Client: A histidine stands out among the leucines on one helix of my target, a rubrerythrin diiron-binding domain-containing protein from unclassified Candidatus Omnitrophota. What does a minibinder need to fit this surface?

The target sequence, possibly a single domain, is: MGKISKPLSKQFKDQLLKLRQEEEVDLYVLGLHYQNDGDLNYFPIEDRRRIKAILHVLVHDTKRHAELLKRIAEYNEK

The starting binder is: SILKRILRLLDSPEDTAAFVRRINVRKFLKALLKLIVKEPDEEVLEFVLEELGFGDYYEEFEEFKEEAGKDLSEDEIEDLIEDFVDWLEEEDD

Predicted structure:
Amino acid sequence: MGKISKPLSKQFKDQLLKLRQEEEVDLYVLGLHYQNDGDLNYFPIEDRRRIKAILHVLVHDTKRHAELLKRIAEYNEK
Amino acid sequence: SILKRILRLLDSPEDTAAFVRRINVRKFLKALLKLIVKEPDEEVLEFVLEELGFGDYYEEFEEFKEEAGKDLSEDEIEDLIEDFVDWLEEEDD
């Protein structure tokens, strides 16, 4: 029998938290650009719809990844 | 840096939304595999894979973890990760 339900190792948990923090920073930055059409003025007009679609996909997937990492971190959390 | 990634994607000839999703998923998987190399015991690995929907691939992830645990350079581990992500993308769609 392997080890009984032990908490995640501190090292692994710290690395999960670091990865989660990186996803949350990306989500914050992507969200700022997605919500602020003025930031799109940096790009040519013909590209702005595509850029908005790209931001939408990235915001969605980044949020999903952060939620998955949270569930993993909570597996043995006390 | 995120804006630089978006600029590169605008030059891509592929369907932008699908291409962007694939790149973002690949980035996430690579980061996860680097984390798996370092520490998870068998119970933790099994839980992680079930949460991510990769439970059917447990044996393949165990083989990856064992191979990555050998005396490999950082570059060799990165190559192993790239190969495994390529395999996963082909199998999991």

Consultant: The structures here are generated by a model, and every effect on binding is predicted by scoring them, not measured. The starting binder cannot be placed on the target with confidence.

Client: What happens with Ile2→Arg + Asn24→Arg + Leu35→Phe in the binder?

Consultant: That variant comes out behind in the prediction, so the start stays. Position 2 is in the binder's first helix, the others in its second. Neither design docks reliably, so contacts cannot explain the result.

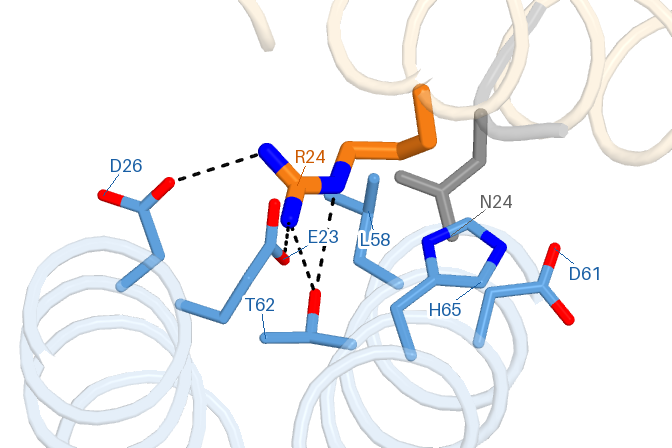
Asn24→Arg with target Glu23, Asp26, Asp61 and His65, showing the old side chain in gray, the new in orange and target residues in blue. The close-ups each come from a single predicted structure, whose polar contacts are dashed; the text goes by what most predictions agree on, which may be fewer bonds.

Client: And Leu52→Ile, in the third helix?

Consultant: It is superior by the score and becomes the best design so far. The binder now has a credible placement, though Ile52 only grazes target Ile72. Branching closer to the backbone may help the binder's own packing, but that is an inference.

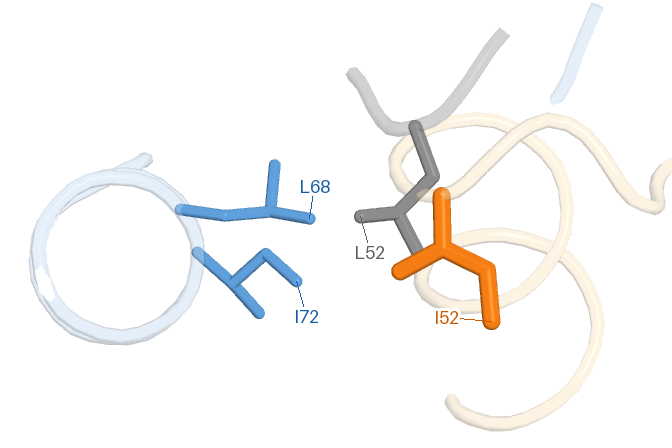
Leu52→Ile beside target Leu68 and Ile72.

Client: How does Phe28→Gln, in the second helix, fare?

Consultant: It comes out behind, and Phe28 stays. The ring lies against target His65, the histidine you mention, and Leu69. With glutamine, the placement becomes uncertain again. A flexible polar amide probably cannot replace that broad nonpolar face.

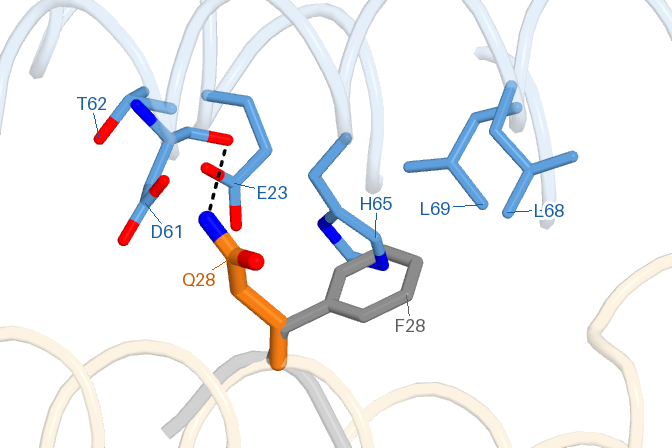
Phe28→Gln with target His65, Leu68 and Leu69.

Client: What about Leu35→Val?

Consultant: The prediction puts it ahead, so it is carried forward. Leucine touches target Phe12, Gln15 and Leu16. Valine exchanges Leu16 for Leu19, and neighboring binder Ile36 now reaches Phe12. A shorter nonpolar side chain may let the helices settle together more comfortably.

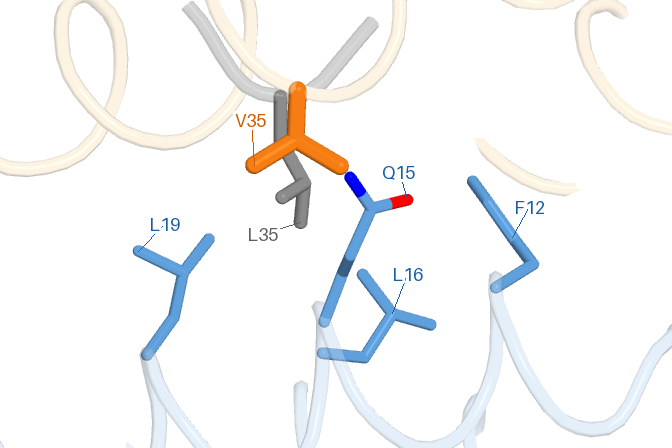
Leu35→Val among target Phe12, Gln15, Leu16 and Leu19.

Client: What does Ile6→Val do in the first helix?

Consultant: The score is about level, and Ile6 stays. Isoleucine meets target Ile51, Ile54 and Leu55, while valine no longer reaches Leu55. The remaining hydrophobic contact apparently suffices.

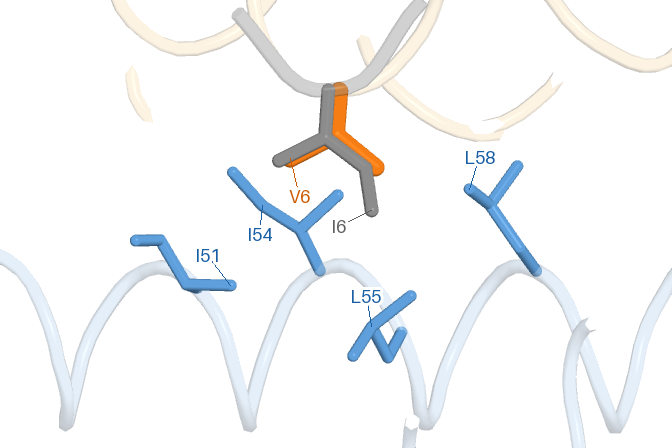
Ile6→Val facing target Ile51, Ile54, Leu55 and Leu58.

Client: And Ile52→Tyr?

Consultant: It is inferior by the score and is dropped. Where isoleucine hardly meets the target, tyrosine lies against Arg64, His65 and Leu68 and hydrogen-bonds to His65. Binder Ala31, Glu39 and Phe47 also gain contacts, while Val35 loses target Leu19. More contact does not ensure a better prediction. Perhaps tyrosine intrudes on the patch that binder Phe28 uses.

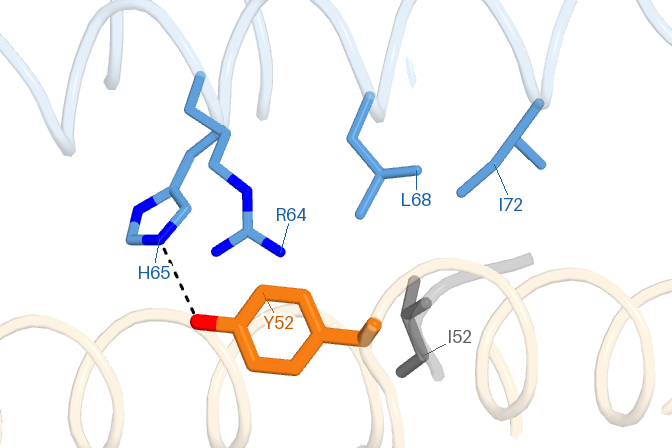
Ile52→Tyr with target Arg64, His65, Leu68 and Ile72.

Client: How about Ala17→Pro?

Consultant: This one comes out ahead and is kept. Both residues merely brush target Val57, so contacts do not explain the gain. Position 17 is at the start of the second helix, where proline can restrict the backbone without breaking helical hydrogen bonds, which may be the benefit.

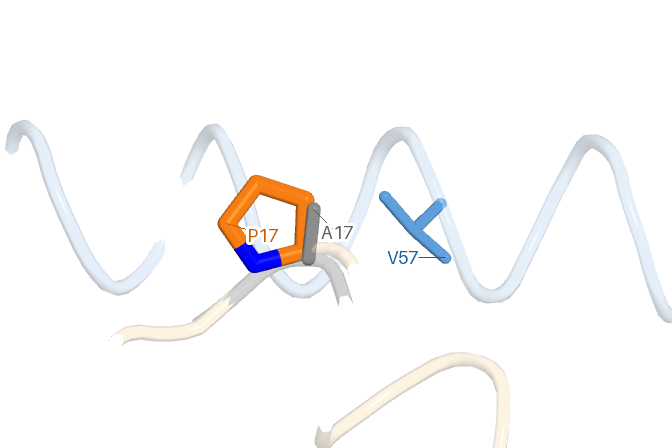
Ala17→Pro near target Val57.

Client: What comes of Leu7→Tyr + Ala31→Val + Glu51→Asn?

Consultant: It roughly ties with the best design so far, and none is adopted. In the first helix, Tyr7 keeps target Phe43, adds Pro44 and hydrogen-bonds to Asp47. In the second, Val31 sits more firmly on target Leu19. In the third, Asn51 keeps target Ile72 but gives up glutamate's salt bridge to Arg71 and hydrogen bond to the Gly2 backbone. Other first-helix contacts shift too, and gains and losses may cancel.

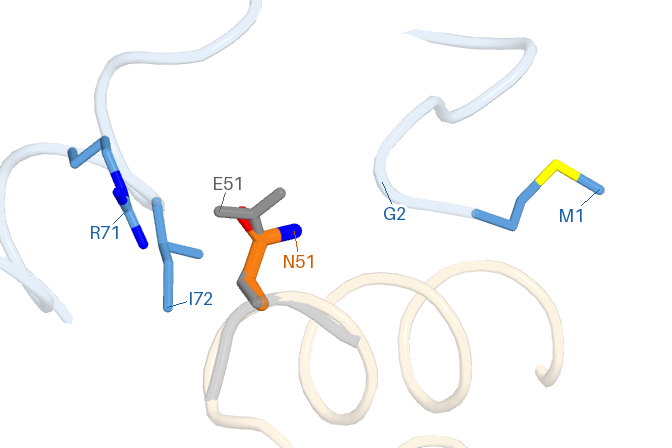
Glu51→Asn with target Met1, Gly2, Arg71 and Ile72.

Client: And Val35→Trp + Phe47→His?

Consultant: The pair falls far behind in the prediction and is discarded. Beforehand, Val35 nestles against target Phe12, Gln15 and Leu19, and Phe47, in the third helix, covers target Gly2, Lys3, Ile4 and Tyr75. Afterward there is no dependable placement. Tryptophan may be too bulky or histidine too polar, but their effects cannot be separated.

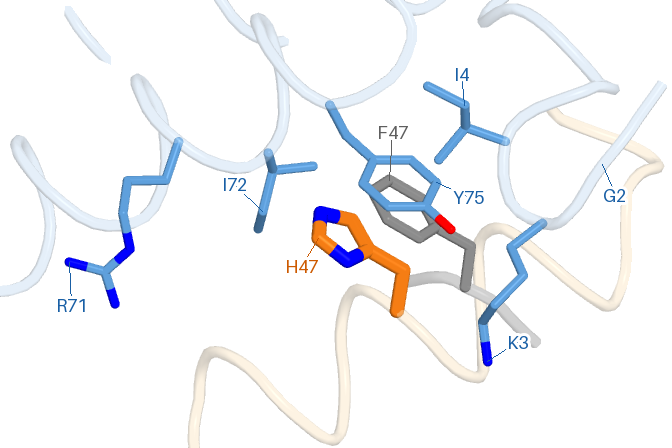
Phe47→His with target Gly2, Lys3, Ile4 and Tyr75.

Client: What about Arg21→Lys + Ile36→Ala + Glu51→Met?

Consultant: By the score it is superior, and all three go forward. In the second helix, Lys21 touches target Asp61 without arginine's salt bridge and sits near the like-charged Arg64, while Ala36 still meets target Phe12. Met51 trades glutamate's polar bonds for packing along target Arg71 and Ile72. Elsewhere, binder Asn24 gains a hydrogen bond to Asp61 and Phe47 reaches target Leu8, though Val35 loses Leu19. With such mixed changes, no single substitution earns the credit.

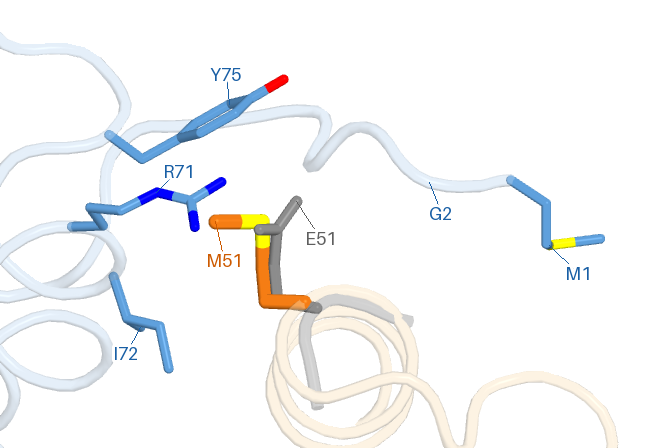
Glu51→Met near target Gly2, Arg71, Ile72 and Tyr75.

Client: How does Val35→Ser + Glu43→Phe do?

Consultant: It comes out behind, so neither is kept. Ser35 holds on to target Phe12 but loses Gln15. Glu43, in the third helix, hydrogen-bonds to the side chain and backbone of target Ser5, whereas phenylalanine only skims Ile4 and Ser5. Either the thinner packing or the missing hydrogen bonds could be responsible.

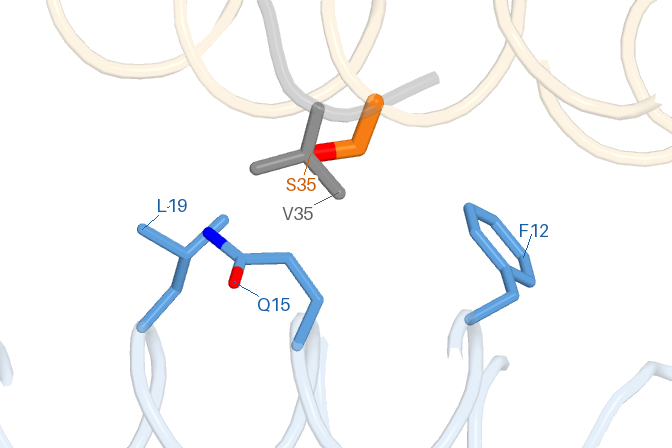
Val35→Ser beside target Phe12, Gln15 and Leu19.

Client: And Ala31→Pro?

Consultant: That is far inferior by the score, and Ala31 stays. Alanine lightly touches target Leu19, while proline meets Phe12 with the binder docked differently. Unlike position 17, this site is well inside the helix, where proline's lack of an amide hydrogen probably distorts the backbone.

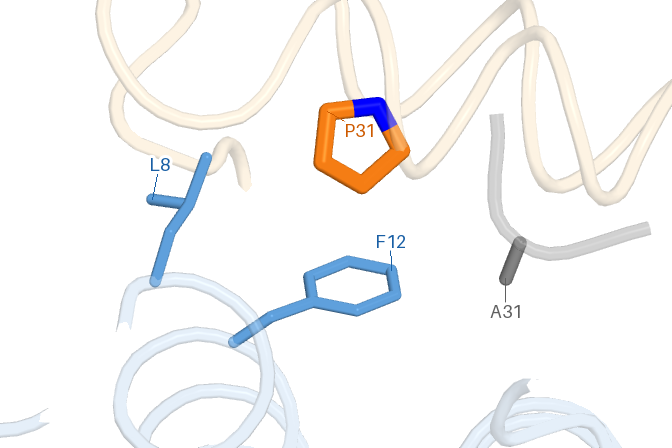
Ala31→Pro with target Leu8 and Phe12, the two binders superimposed.

Client: What does Met51→Asn give?

Consultant: The prediction is essentially unchanged, so Met51 remains. Asparagine keeps target Ile72 and replaces packing against Arg71 with a backbone hydrogen bond. This position seems to accept either polar or nonpolar contact.

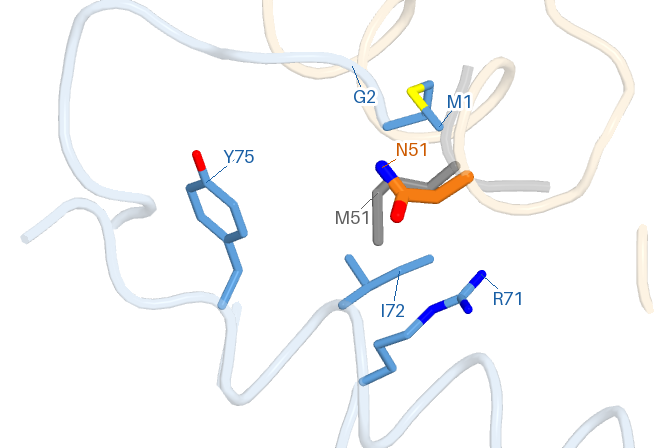
Met51→Asn with target Gly2, Arg71, Ile72 and Tyr75.

Client: What about Phe28→Ile?

Consultant: It comes out far behind and is set aside. Phenylalanine now spans target His65, Leu68 and Leu69, and isoleucine misses Leu68. Some contacts appear elsewhere, but binder Leu3, Ile6 and Leu7 lose target His33, Ile51 and Phe43, respectively. Taken with the glutamine result, this suggests that the ring's size and flat shape matter beyond hydrophobicity alone.

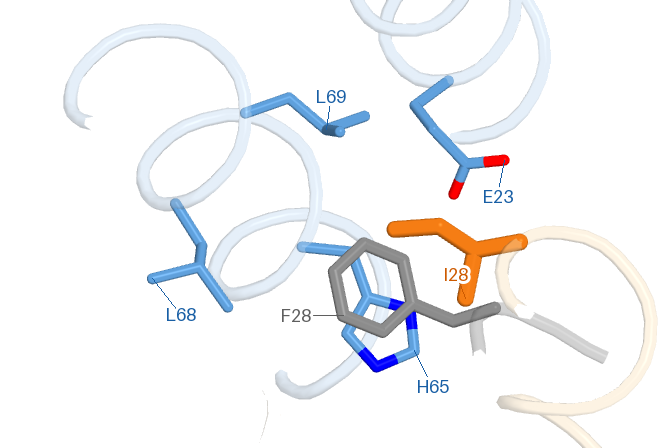
Phe28→Ile among target Glu23, His65, Leu68 and Leu69.

Client: And Asn24→Glu + Leu32→Met + Val35→Met, all in the second helix?

Consultant: The variant is inferior by the score and goes no further. Glu24 still touches target Leu58, but replaces a hydrogen bond to Asp61 with acid beside acid, which may repel. Met32 settles on target Leu69 where leucine makes only glancing contacts, and Met35 adds target Leu16. Meanwhile, binder Lys21 loses Asp61 and Lys27 loses its salt bridge to target Asp26. The cause is not isolated.

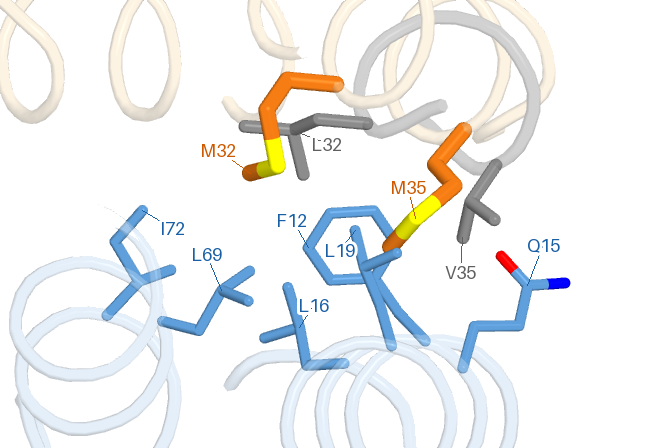
Val35→Met + Leu32→Met with target Phe12, Gln15, Leu16 and Leu69.

Client: How does Thr16→His + Lys27→Asn + Glu43→Val compare?

Consultant: The prediction places it behind the best design so far, which stands. His16, in the loop before the second helix, preserves threonine's hydrogen bond to target Arg50 and contact with Ile54. However, Asn27 forfeits the salt bridge to target Asp26, Val43 cannot hydrogen-bond to target Ser5, and binder Phe47 slips off Leu8. The lost polar partnerships are plausible causes.

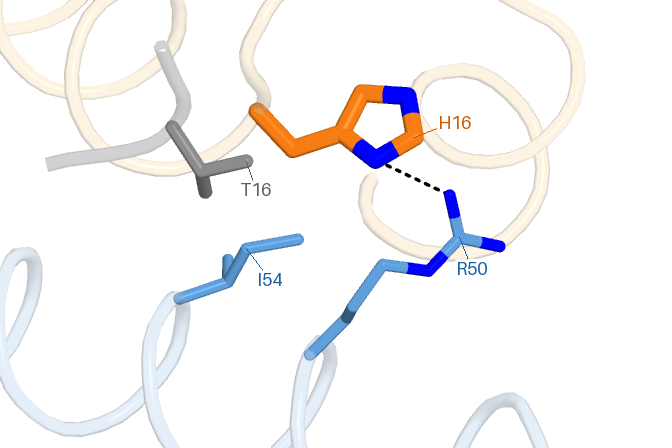
Thr16→His beside target Arg50 and Ile54.

Client: What happens with Asp15→His + Val25→Ser?

Consultant: Together they come out ahead, and both are kept. In the loop, Asp15 has no consistent partner, whereas His15 makes a backbone hydrogen bond with target Arg50. In the second helix, Ser25, like valine, only brushes target Asp61, Arg64 and His65. Binder Pro17 gains target Ala53 and Ile54, and Lys21 forms a salt bridge with Asp61, while binder Leu10 loses Arg50 and Asn24 its hydrogen bond to Asp61. The benefit may come from reseating this region, though neither substitution is tested alone.

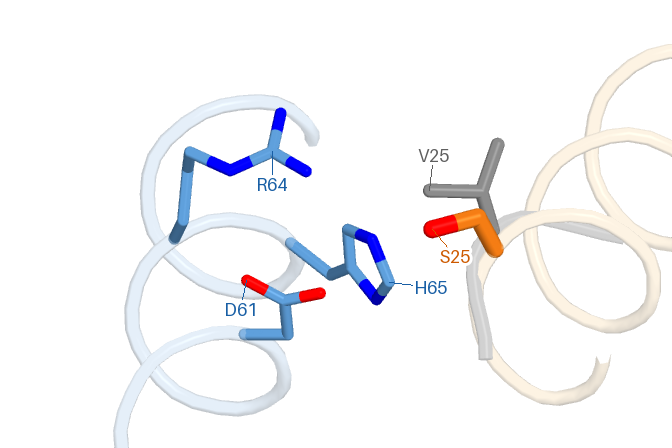
Val25→Ser near target Asp61, Arg64 and His65.

Client: And Ala31→Pro on this background?

Consultant: It lands far behind in the prediction and is rejected. Alanine's light touch on target Leu19 gives way to a binder with no trustworthy placement, again consistent with a disrupted helix.

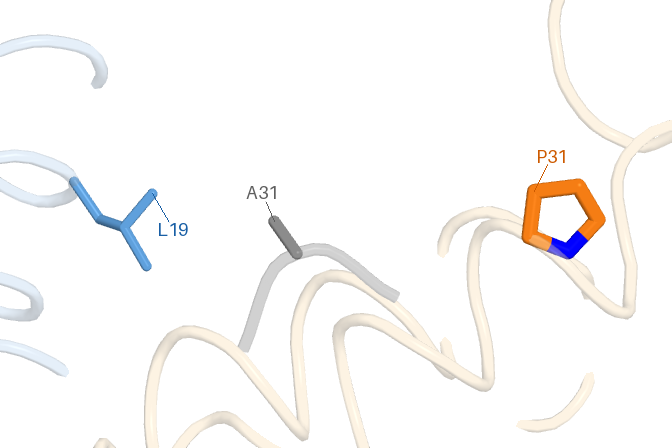
Ala31→Pro near target Leu19, the two binders superimposed.

Client: Which design is best overall?

Consultant: The one carrying Asp15→His + Ala17→Pro + Arg21→Lys + Val25→Ser + Leu35→Val + Ile36→Ala + Glu51→Met + Leu52→Ile. It is far superior to the start by the score, and its interface is predicted with confidence.

Its sequence is: SILKRILRLLDSPEHTPAFVKRINSRKFLKALLKVAVKEPDEEVLEFVLEMIGFGDYYEEFEEFKEEAGKDLSEDEIEDLIEDFVDWLEEEDD

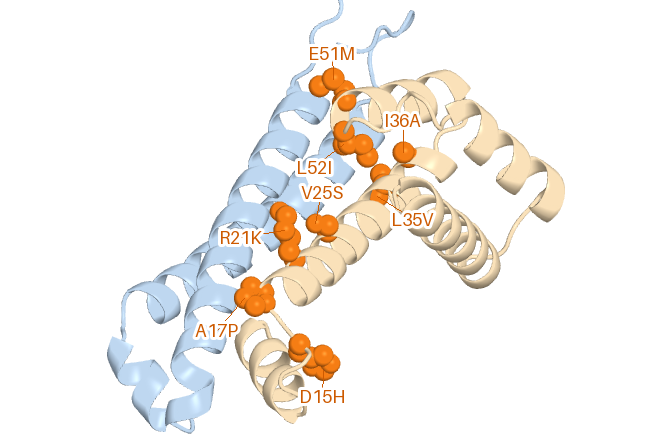
The whole final complex, with the target pale blue, the binder pale orange and side chains that differ from the start as orange spheres.

Client: So what does this target want from a binder?

Consultant: The predictions favor a broad nonpolar face with polar partners along its edges. The clearest preference is for the aromatic ring of binder Phe28 against target His65, Leu68 and Leu69. They also favor compact valine at 35, against target Phe12 and Gln15, isoleucine over leucine or tyrosine at 52, and proline at 17.

In the modelled interface, binder Ile6, Leu7, Leu9, Leu10 and Val20 cover the target's hydrophobic stretch from Phe43 to Leu58. Binder Val44 and Phe47 share target Leu8, with Phe47 extending to Ile4 and Tyr75. Among polar contacts, binder Glu43 with target Ser5, Lys21 with Asp61 and His15 with Arg50 look worth keeping, though the evidence, as for Phe47, comes from combined substitutions. Position 51 tolerates asparagine, and position 6 valine.

The predictions disfavor proline at 31 and removing the ring at 28. Less certainly, they argue against bulky or polar residues at 35, an acid at 24 beside target Asp61, and giving up the lysine at 27.